Target, an ArsR family transcriptional regulator from Eubacteriales (the sequence may be one domain of it): MVHIHNLRDGFPIFKALDSETRIAIVELLANKGPMGMTEIAEELGITAGAITMHMKILAEAGIVCIEPSKGKHGIKKICSATDRKVIIESPCKSN
Starting design, an antibody Fv with heavy chain (HC) and light chain (LC), each numbered straight along the chain shown: VH: QVQLQESGPGLVKPSETLSLTCTVSGGSISSKRYLWTWIRQSPGKGLEWIGHIKASGRTYYNPSLKSRLTISIDTSKTQFSLKLSSVTAADTAIYYCVRFDLHTATAIWGQGTMVTVSS VL: DIQMTQSPSSLSASVGDRVTITCQASQDISISLNWYQQKPGKAPKLLIYDATNLQTGVPSRFSGSGSGTDFTFTISSLQPEDIATYFCQHHILGTGAFGGGTKVEIK

This is the structural model for those sequences.
Amino acid sequence: MVHIHNLRDGFPIFKALDSETRIAIVELLANKGPMGMTEIAEELGITAGAITMHMKILAEAGIVCIEPSKGKHGIKKICSATDRKVIIESPCKSN
Amino acid sequence: QVQLQESGPGLVKPSETLSLTCTVSGGSISSKRYLWTWIRQSPGKGLEWIGHIKASGRTYYNPSLKSRLTISIDTSKTQFSLKLSSVTAADTAIYYCVRFDLHTATAIWGQGTMVTVSS
Amino acid sequence: DIQMTQSPSSLSASVGDRVTITCQASQDISISLNWYQQKPGKAPKLLIYDATNLQTGVPSRFSGSGSGTDFTFTISSLQPEDIATYFCQHHILGTGAFGGGTKVEIK
Repeated sequence: MVHIHNLRDGFPIFKALDSETRIAIVELLANKGPMGMTEIAEELGITAGAITMHMKILAEAGIVCIEPSKGKHGIKKICSATDRKVIIESPCKSN
Repeated sequence: QVQLQESGPGLVKPSETLSLTCTVSGGSISSKRYLWTWIRQSPGKGLEWIGHIKASGRTYYNPSLKSRLTISIDTSKTQFSLKLSSVTAADTAIYYCVRFDLHTATAIWGQGTMVTVSS
Repeated sequence: DIQMTQSPSSLSASVGDRVTITCQASQDISISLNWYQQKPGKAPKLLIYDATNLQTGVPSRFSGSGSGTDFTFTISSLQPEDIATYFCQHHILGTGAFGGGTKVEIK
């Protein structure tokens, strides 16, 4: 769980999710579970190279995990959505 | 080696439907790896992406053409096709079929076929 | 709808010159951009894929750079056989729109 008490503290997460493609990746992983990079590419109709770049951005923000795994043709990277909630508290309320 | 070849009428009358077929040889078209794509080129507009279809049958169309456009795939015949209705002189172009590879970002192009819209 | 603005529309340079062509996307396309070379009467030939990667068999004088919305294609030393029209194309959600093209001529 990630609490964003001030909106500026959420900026890395907001930047990582400010992309229709990266949202689609997260939704795909949340719905279908862990997948390889080429499988994500096929499902979304996006090249594997572009998926690799998007996954790095999401992983740096802690939204996905990338784990090496042995595949049919060498090392395969398995991508999964992290089990996190992001809670944004209103800046306009005071207690 | 995989090859793509466009076929269809080279002359189409205004208001009629342009219909083209791309025949794929040297491989199947049932893989999820590829986008089966139509692109055209005219002197007035250069290269224009028309749309693509996945082996599943899911299509993605250029919004400017979407209302007149149908792309279909027949995996048993190793073919995919283009229909563009209500054509005008603006649809006169060389039409290419293209296999786009999602794994490598590379493409194989057909040789192209000229379609002229004229009375 | 993502529009690609390519510039210049044409250029003329001498053999050995460095040539630079740019494409600008109307919104962020990450690295999902390819560069093509087209000679008269032929289908386009892929040179650079995913913004920076050289296609097999393409001479090393060709290169690409950029990400997001601004992309550059460079010929480090123009050769006579490089006379062609060059196009960019995005593929952010599959195949997509082309730039308007750049006609390259020798002085």
Every structure and every outcome below is a model's computed estimate of binding, not a laboratory measurement.

I'm worried that LC Asp50His, in CDR-L2, might wreck binding to the target. Should I be?

Prediction: Yes, binding is expected to worsen by a large margin, so the starting design remains the incumbent. In it, LC Asp50 hydrogen-bonds target Thr47, in a loop. With His50 the model no longer settles on a trustworthy placement, so no replacement contact can be read. Histidine is bulkier than aspartate and lacks its full negative charge; either difference may be what this spot refuses.

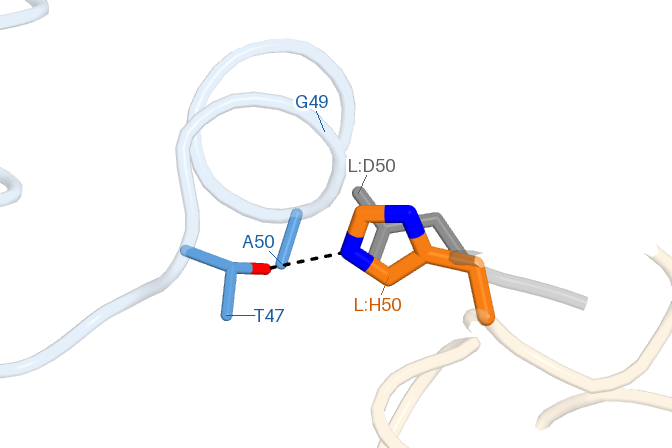
Close-up of LC Asp50His near target Thr47, Gly49 and Ala50, with the old side chain gray, the new one orange and the target's residues blue. In every panel, a dashed line is a polar contact in that particular model; the text goes by what most predictions agree on, which may be fewer bonds.

Does the design carrying LC His91Lys and LC Ile92Gly, neighbors in CDR-L3, weaken or strengthen the association of the binder with the target?

Prediction: Neither; it is modelled as about equal to the incumbent, which stays unchanged. LC His91 rests against target Thr47, while Lys91 makes no lasting contact with the target. LC Ile92 only grazes target Thr21, and Gly92 makes similarly faint contact with target Gly45 and Ile46. The likely reading is that neither original side chain contributes much, although a small gain and a small loss could also cancel in a paired change.

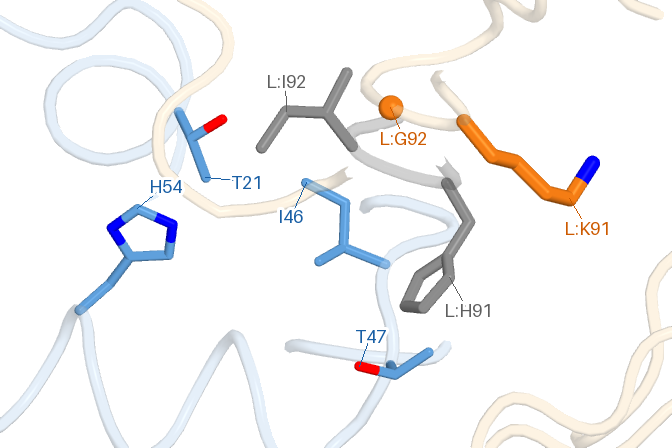
Close-up of LC His91Lys and LC Ile92Gly with target Thr21, Ile46, Thr47 and His54.

Consider HC Leu102Thr, in CDR-H3, together with LC Asp50Gln, in CDR-L2. Do they raise, lower, or preserve binding to the target?

Prediction: They lower it, and by a lot, so neither mutation is kept. HC Leu102 packs against target Gly45 and Ile46, and its backbone hydrogen-bonds the backbone of target Ala48. LC Asp50 again supplies the hydrogen bond to target Thr47. The model finds no dependable pose for the double mutant. Threonine is smaller and more polar than leucine, which probably suits a contact with Ile46 less well, but the pair cannot show how much of the damage belongs to each mutation.

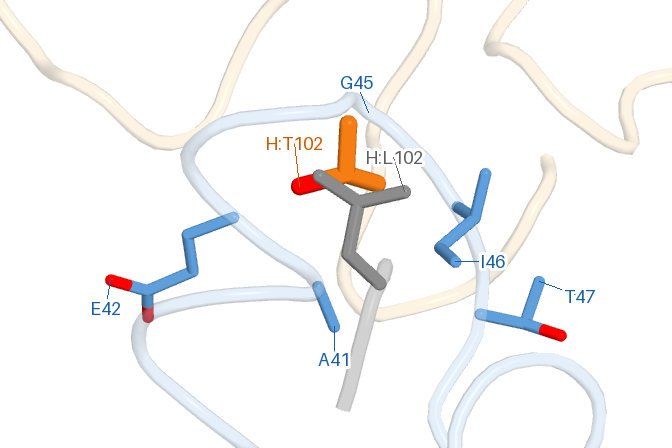
Close-up of HC Leu102Thr with target Ala41, Glu42, Gly45, Ile46 and Thr47.

Could HC Leu102Val and HC Ala105Ser, both in CDR-H3, along with LC Gly94Ala, in CDR-L3, weaken the interaction with the target?

Prediction: Yes, they likely weaken it severely, and the incumbent stands. Three contacts are at stake: HC Leu102 on target Gly45 and Ile46, HC Ala105 on target Thr47, and a backbone-to-backbone hydrogen bond between LC Gly94 and target Gly45. The model gives the variant no reliable position. Each replacement changes side-chain size only modestly, so a closely fitted interface is a reasonable inference, but nothing here separates the three.

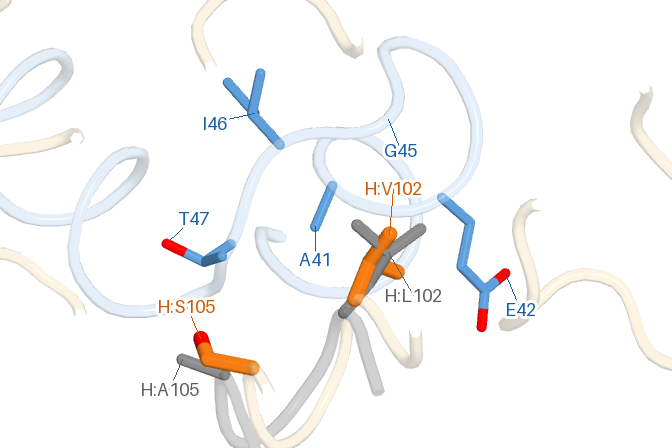
Close-up of HC Leu102Val and HC Ala105Ser with target Ala41, Glu42, Gly45, Ile46 and Thr47.

I'm worried that LC Leu93Gln, in CDR-L3, might wreck binding. Should I be?

Prediction: No, it should enhance it. This design is predicted to be better than the incumbent and replaces it, so Gln93 is carried forward. The contacts do not explain why. LC Leu93 packs against target Ile46, whereas Gln93 only skims target Gly45 and Ile46. On contact alone one would expect a loss, so the gain must come from something this close-range picture does not show.

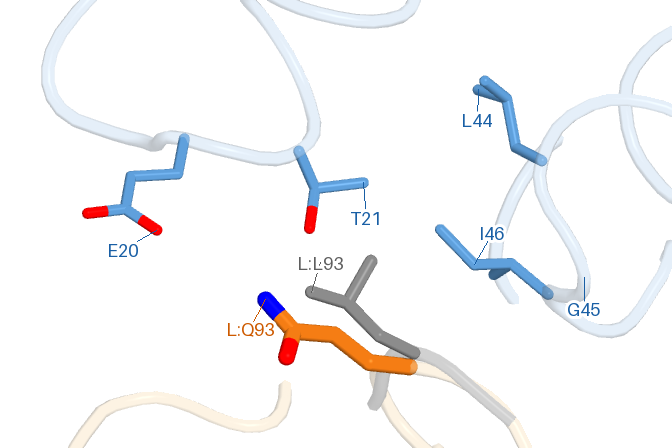
Close-up of LC Leu93Gln with target Glu20, Thr21, Leu44, Gly45 and Ile46.

Does the LC His91Thr design, changed in CDR-L3, weaken or strengthen the association of the binder with the target?

Prediction: Neither; it is expected to bind about as well as the incumbent, which keeps His91. The histidine's packing on target Thr47 is replaced by a glancing touch of Thr91 on target Gly45. Losing an aromatic ring at no apparent cost suggests that the His91 contact matters little, in line with the earlier lysine at this position.

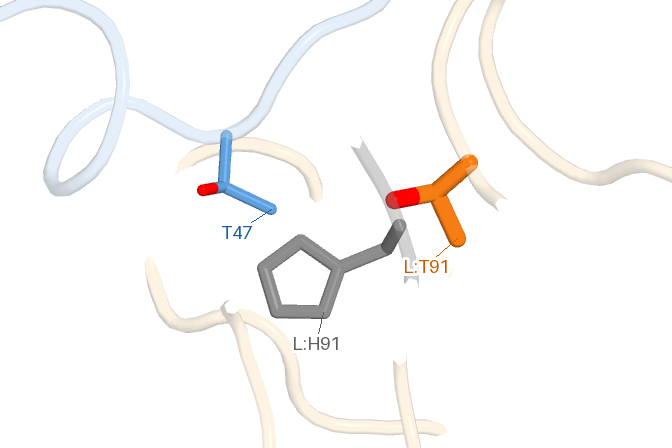
Close-up of LC His91Thr with target Thr47.

Consider LC Ile92Leu, in CDR-L3. Does it raise, lower, or preserve binding to the target?

Prediction: It preserves it, with no meaningful predicted difference, and the incumbent is retained. LC Ile92 lightly touches target Thr21, Ile46 and His54; Leu92 still brushes the first two but not His54. Isoleucine and leucine are equally large and both nonpolar, so a peripheral position like this one has little reason to distinguish them.

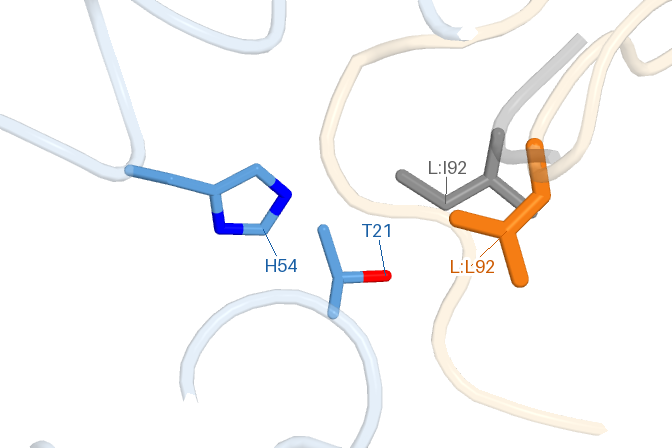
Close-up of LC Ile92Leu with target Thr21 and His54.

Could HC Leu35Ser, in CDR-H1, and LC Asp50Arg, in CDR-L2, weaken the interaction with the target?

Prediction: Yes, they likely weaken it greatly, and both are dropped. In the incumbent, HC Leu35 makes only slight contact with target Gly45, and LC Asp50 now sits lightly against target Thr47 and Gly49. The double mutant has no pose the model trusts. Arg50 reverses the charge of Asp50 and is much larger, a plausible source of trouble, but HC Leu35Ser changes at the same time and may share the blame.

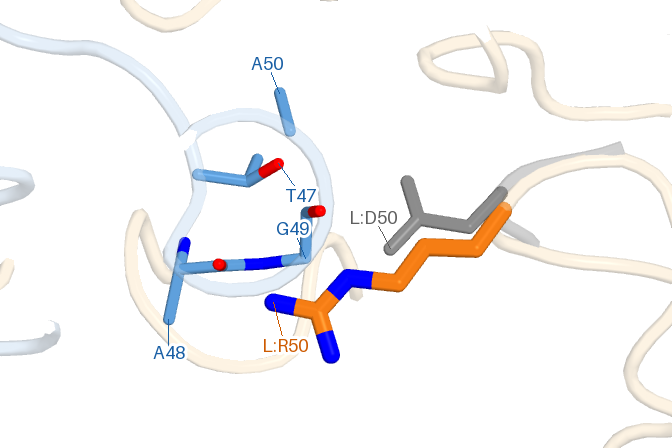
Close-up of LC Asp50Arg, the variant laid onto the earlier design's pose, with target Thr47, Ala48, Gly49 and Ala50.

I'm worried that LC Ser30Lys, in CDR-L1, might wreck binding. Should I be?

Prediction: Yes, binding is predicted to worsen, though not as drastically as in the designs that lose their pose. The incumbent keeps Ser30. That serine scarcely reaches target Met53 and His54. Lys30 does pack on Met53, but it also brings its positive charge close to target Arg22. Repulsion between the like charges probably outweighs the added contact.

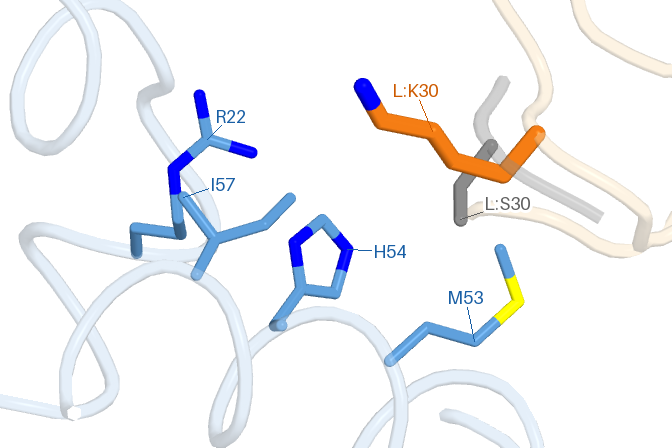
Close-up of LC Ser30Lys with target Arg22, Met53, His54 and Ile57.

Does the HC Lys54Arg design, changed in CDR-H2, weaken or strengthen the association of the binder with the target?

Prediction: It does neither, and the incumbent retains Lys54. The lysine side chain hydrogen-bonds the backbone of target Glu42 and Glu43, and the arginine side chain does the same. Both are long and positively charged, so the exchange probably preserves the chemistry that matters beside these two acidic residues.

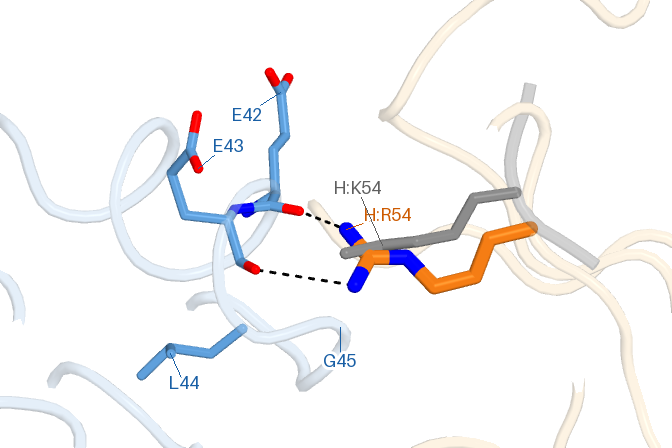
Close-up of HC Lys54Arg with target Glu42, Glu43, Leu44 and Gly45.

Consider HC Leu35Arg, in CDR-H1, HC Tyr60Ile, in CDR-H2, and LC Ser30Phe, in CDR-L1. Do they raise, lower, or preserve binding to the target?

Prediction: They raise it. The design is modelled as better and becomes the incumbent, carrying all three mutations forward. HC Leu35 merely touches target Gly45, but the Arg35 side chain hydrogen-bonds the backbone of target Glu42. LC Ser30 has only faint contacts, while Phe30 packs across target Ala50, Met53, His54 and Ile57. HC residue 60 has no steady target contact before or after. Meanwhile HC Lys54 loses its hydrogen bonds to the backbone of Glu42 and Glu43. A nonpolar ring on this largely nonpolar patch probably helps, but the credit cannot be divided among the three.

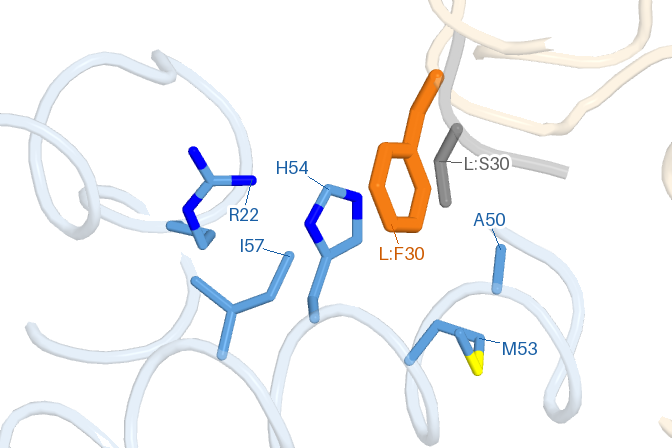
Close-up of LC Ser30Phe with target Arg22, Ala50, Met53, His54 and Ile57.

Could HC His103Asn, in CDR-H3, with LC Phe30Tyr and LC Ile31Tyr, both in CDR-L1, weaken the interaction with the target?

Prediction: Yes, they likely weaken it sharply, and the incumbent is untouched. HC His103 packs on target Thr38 and Glu42 and hydrogen-bonds Glu42. LC Phe30 covers target Ala50, Met53, His54 and Ile57, and LC Ile31 packs on Ala50 and Met53. The triple mutant yields no believable pose. The two tyrosines put polar hydroxyl groups on side chains that face mostly nonpolar residues, which may hurt, but the loss of His103 is an equally open explanation.

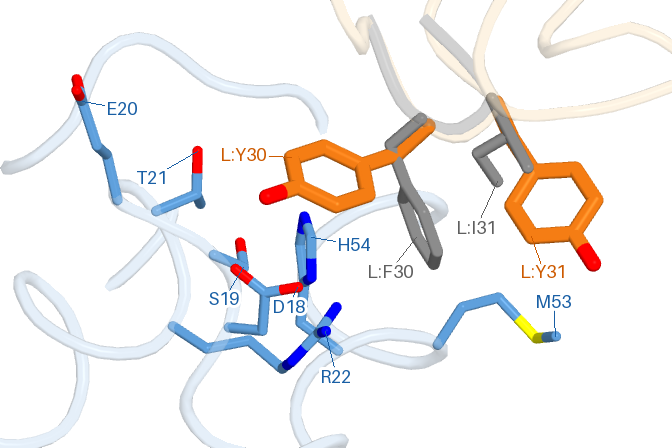
Close-up of LC Phe30Tyr and LC Ile31Tyr, the variant laid onto the earlier design's pose, with target Asp18, Ser19, Glu20, Thr21, Arg22, Met53 and His54.

I'm worried that HC Ala55Pro and HC Thr59Ala, both in CDR-H2, might wreck binding. Should I be?

Prediction: No, they seem to leave binding alone, and the incumbent continues without them. Neither original residue has a steady contact with the target, and neither replacement gains one. Changes outside the contact surface would be expected to matter only by disturbing the loop's shape, and the model gives no sign of that.

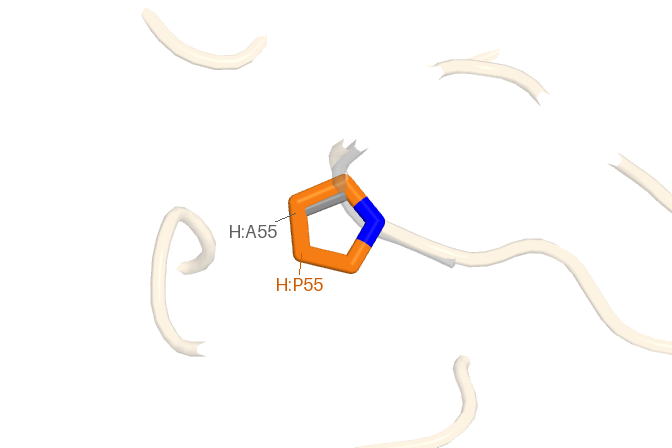
Close-up of HC Ala55Pro, with no target residue close enough to be drawn.

Does LC Ile92Leu, tried again in CDR-L3 now that the incumbent has changed, weaken or strengthen the association of the binder with the target?

Prediction: Neither, once more; the design is computed to be about level with the incumbent, which keeps Ile92. Both side chains make the same light contact with target Gly45 and Ile46. As before, the swap trades one nonpolar side chain for another of equal size at the margin of the interface.

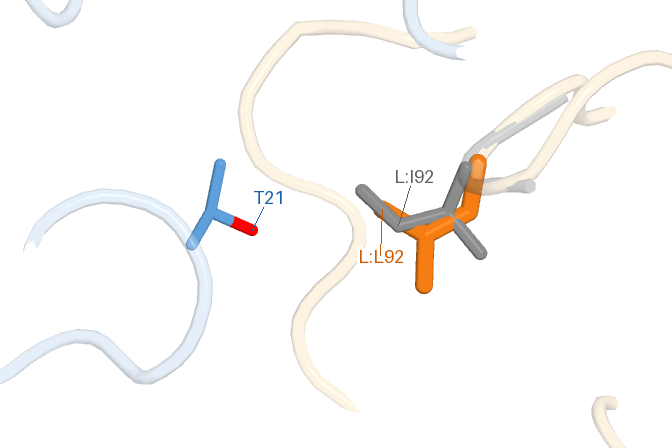
Close-up of LC Ile92Leu with target Thr21.

Consider HC Ala107Val, in CDR-H3, together with LC His91Thr, in CDR-L3. Do they raise, lower, or preserve binding to the target?

Prediction: They raise it, and the design becomes the incumbent with both mutations kept. HC residue 107 has no steady target contact as alanine or as valine. LC His91 gives up its packing on target Thr47, and Thr91 just touches target Gly45. Elsewhere, LC Asp50 now packs on Thr47, and the backbone of LC Gln93 hydrogen-bonds the backbone of Gly45. In exchange, HC Phe100 loses its packing on Thr47, and LC Phe30 its packing on target Ala50. LC His91Thr alone was neutral in an earlier incumbent, but the surroundings have since changed, so the gain cannot be assigned to HC Ala107Val.

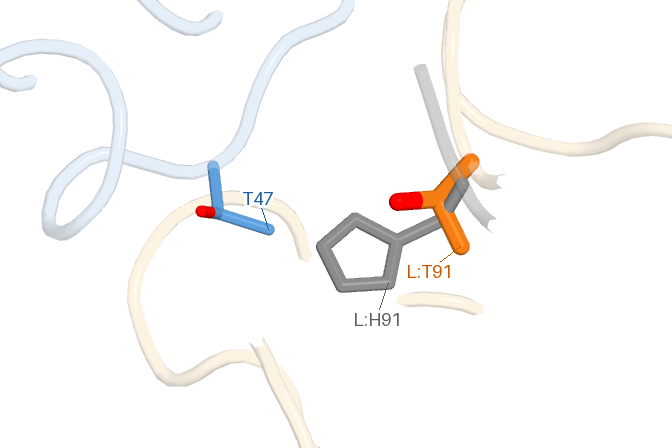
Close-up of LC His91Thr with target Thr47.

Could HC Lys32Ser and HC Arg35Trp, both in CDR-H1, with LC Gly94Lys, in CDR-L3, weaken the interaction with the target?

Prediction: Yes, they likely weaken it, by a clear but not extreme amount, and none is kept. HC Lys32 packs on target Glu42; Ser32 hydrogen-bonds it instead. HC Arg35 gives up its hydrogen bond to the backbone of Glu42, and Trp35 packs on target Gly45. LC Gly94 loses its backbone hydrogen bond with Gly45, and Lys94 finds no steady contact. HC Lys54 regains a hydrogen bond to the backbone of Glu42, which apparently does not make up the difference. Removing two positive charges near an acidic residue may contribute, but the three mutations are not separated.

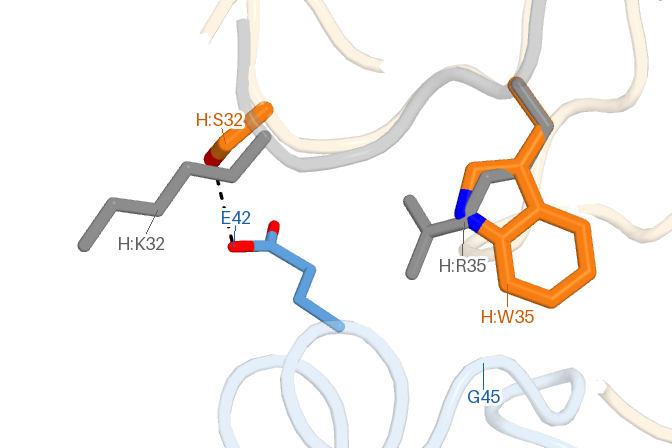
Close-up of HC Lys32Ser and HC Arg35Trp with target Glu42 and Gly45.

I'm worried that LC Phe30Trp, in CDR-L1, might wreck binding. Should I be?

Prediction: Yes, binding is predicted to worsen greatly, and Phe30 stays. The phenylalanine packs on target Met53, His54 and Ile57; the tryptophan still packs on Met53 and His54 but not on Ile57. Tryptophan is larger, so it may simply fit less well, though one lost contact seems a thin explanation for so large a drop.

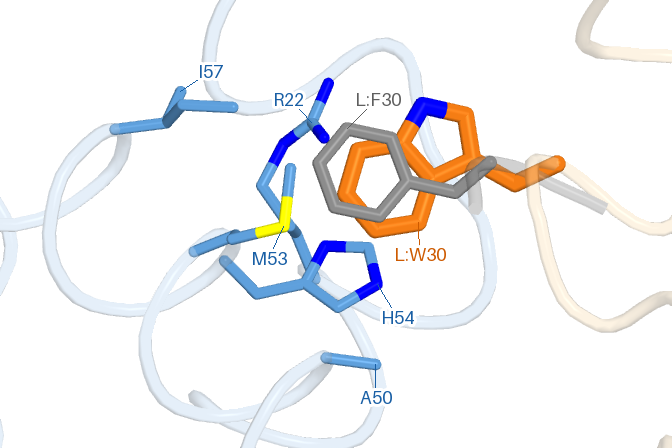
Close-up of LC Phe30Trp with target Arg22, Ala50, Met53, His54 and Ile57.

The best design overall is therefore the last incumbent. It differs from the start by HC Leu35Arg, HC Tyr60Ile, HC Ala107Val, LC Ser30Phe, LC His91Thr and LC Leu93Gln, and it is predicted to bind far better than the starting design.

Final design: VH: QVQLQESGPGLVKPSETLSLTCTVSGGSISSKRYRWTWIRQSPGKGLEWIGHIKASGRTIYNPSLKSRLTISIDTSKTQFSLKLSSVTAADTAIYYCVRFDLHTATVIWGQGTMVTVSS VL: DIQMTQSPSSLSASVGDRVTITCQASQDIFISLNWYQQKPGKAPKLLIYDATNLQTGVPSRFSGSGSGTDFTFTISSLQPEDIATYFCQHTIQGTGAFGGGTKVEIK

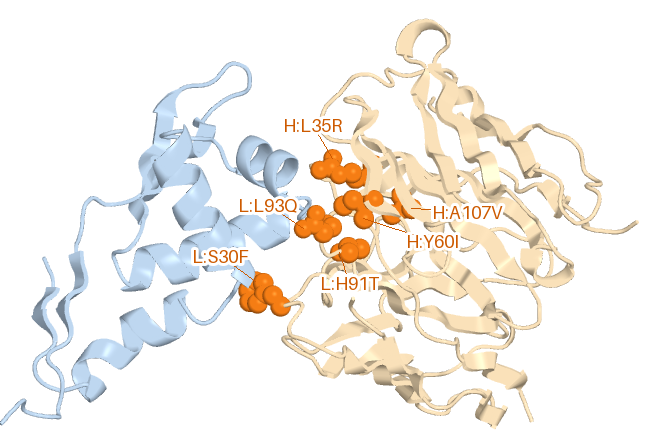
The whole final complex, with the target pale blue, the binder pale orange, and the side chains that differ from the start as orange spheres.

What does this target want from a binder, as far as these predictions go? They favor an acidic, compact side chain at LC 50, beside target Thr47. Histidine alone is heavily penalized there, and glutamine and arginine fail too, though each in company with another mutation. They favor keeping leucine at HC 102 against target Gly45 and Ile46, since both designs that replace it collapse, again with other changes present.

Around target Glu42, the predictions lean toward positive or hydrogen-bonding side chains: lysine at HC 32, arginine at HC 35 and histidine at HC 103. The support is indirect, because these positions are only ever changed in groups. At HC 54, lysine and arginine are interchangeable, and the hydrogen bonds made there can disappear from a design that is still predicted to improve.

At LC 30, facing target Met53, His54 and Ile57, phenylalanine belongs to the best design. Lysine is disfavored near target Arg22, and tryptophan is strongly disfavored. Tyrosine appears only in a failed group, so its own effect is unknown. Isoleucine at LC 31 and glycine at LC 94 are safest left alone, on similarly shared evidence.

Glutamine is favored over leucine at LC 93, for reasons the contacts leave open. LC 91 and LC 92 tolerate change, which makes them better places to vary than the positions that hold the interface. The main things to avoid are extra positive charge near Arg22, loss of the acidic group at LC 50, and any assumption that a larger side chain or an added contact must improve the predicted binding.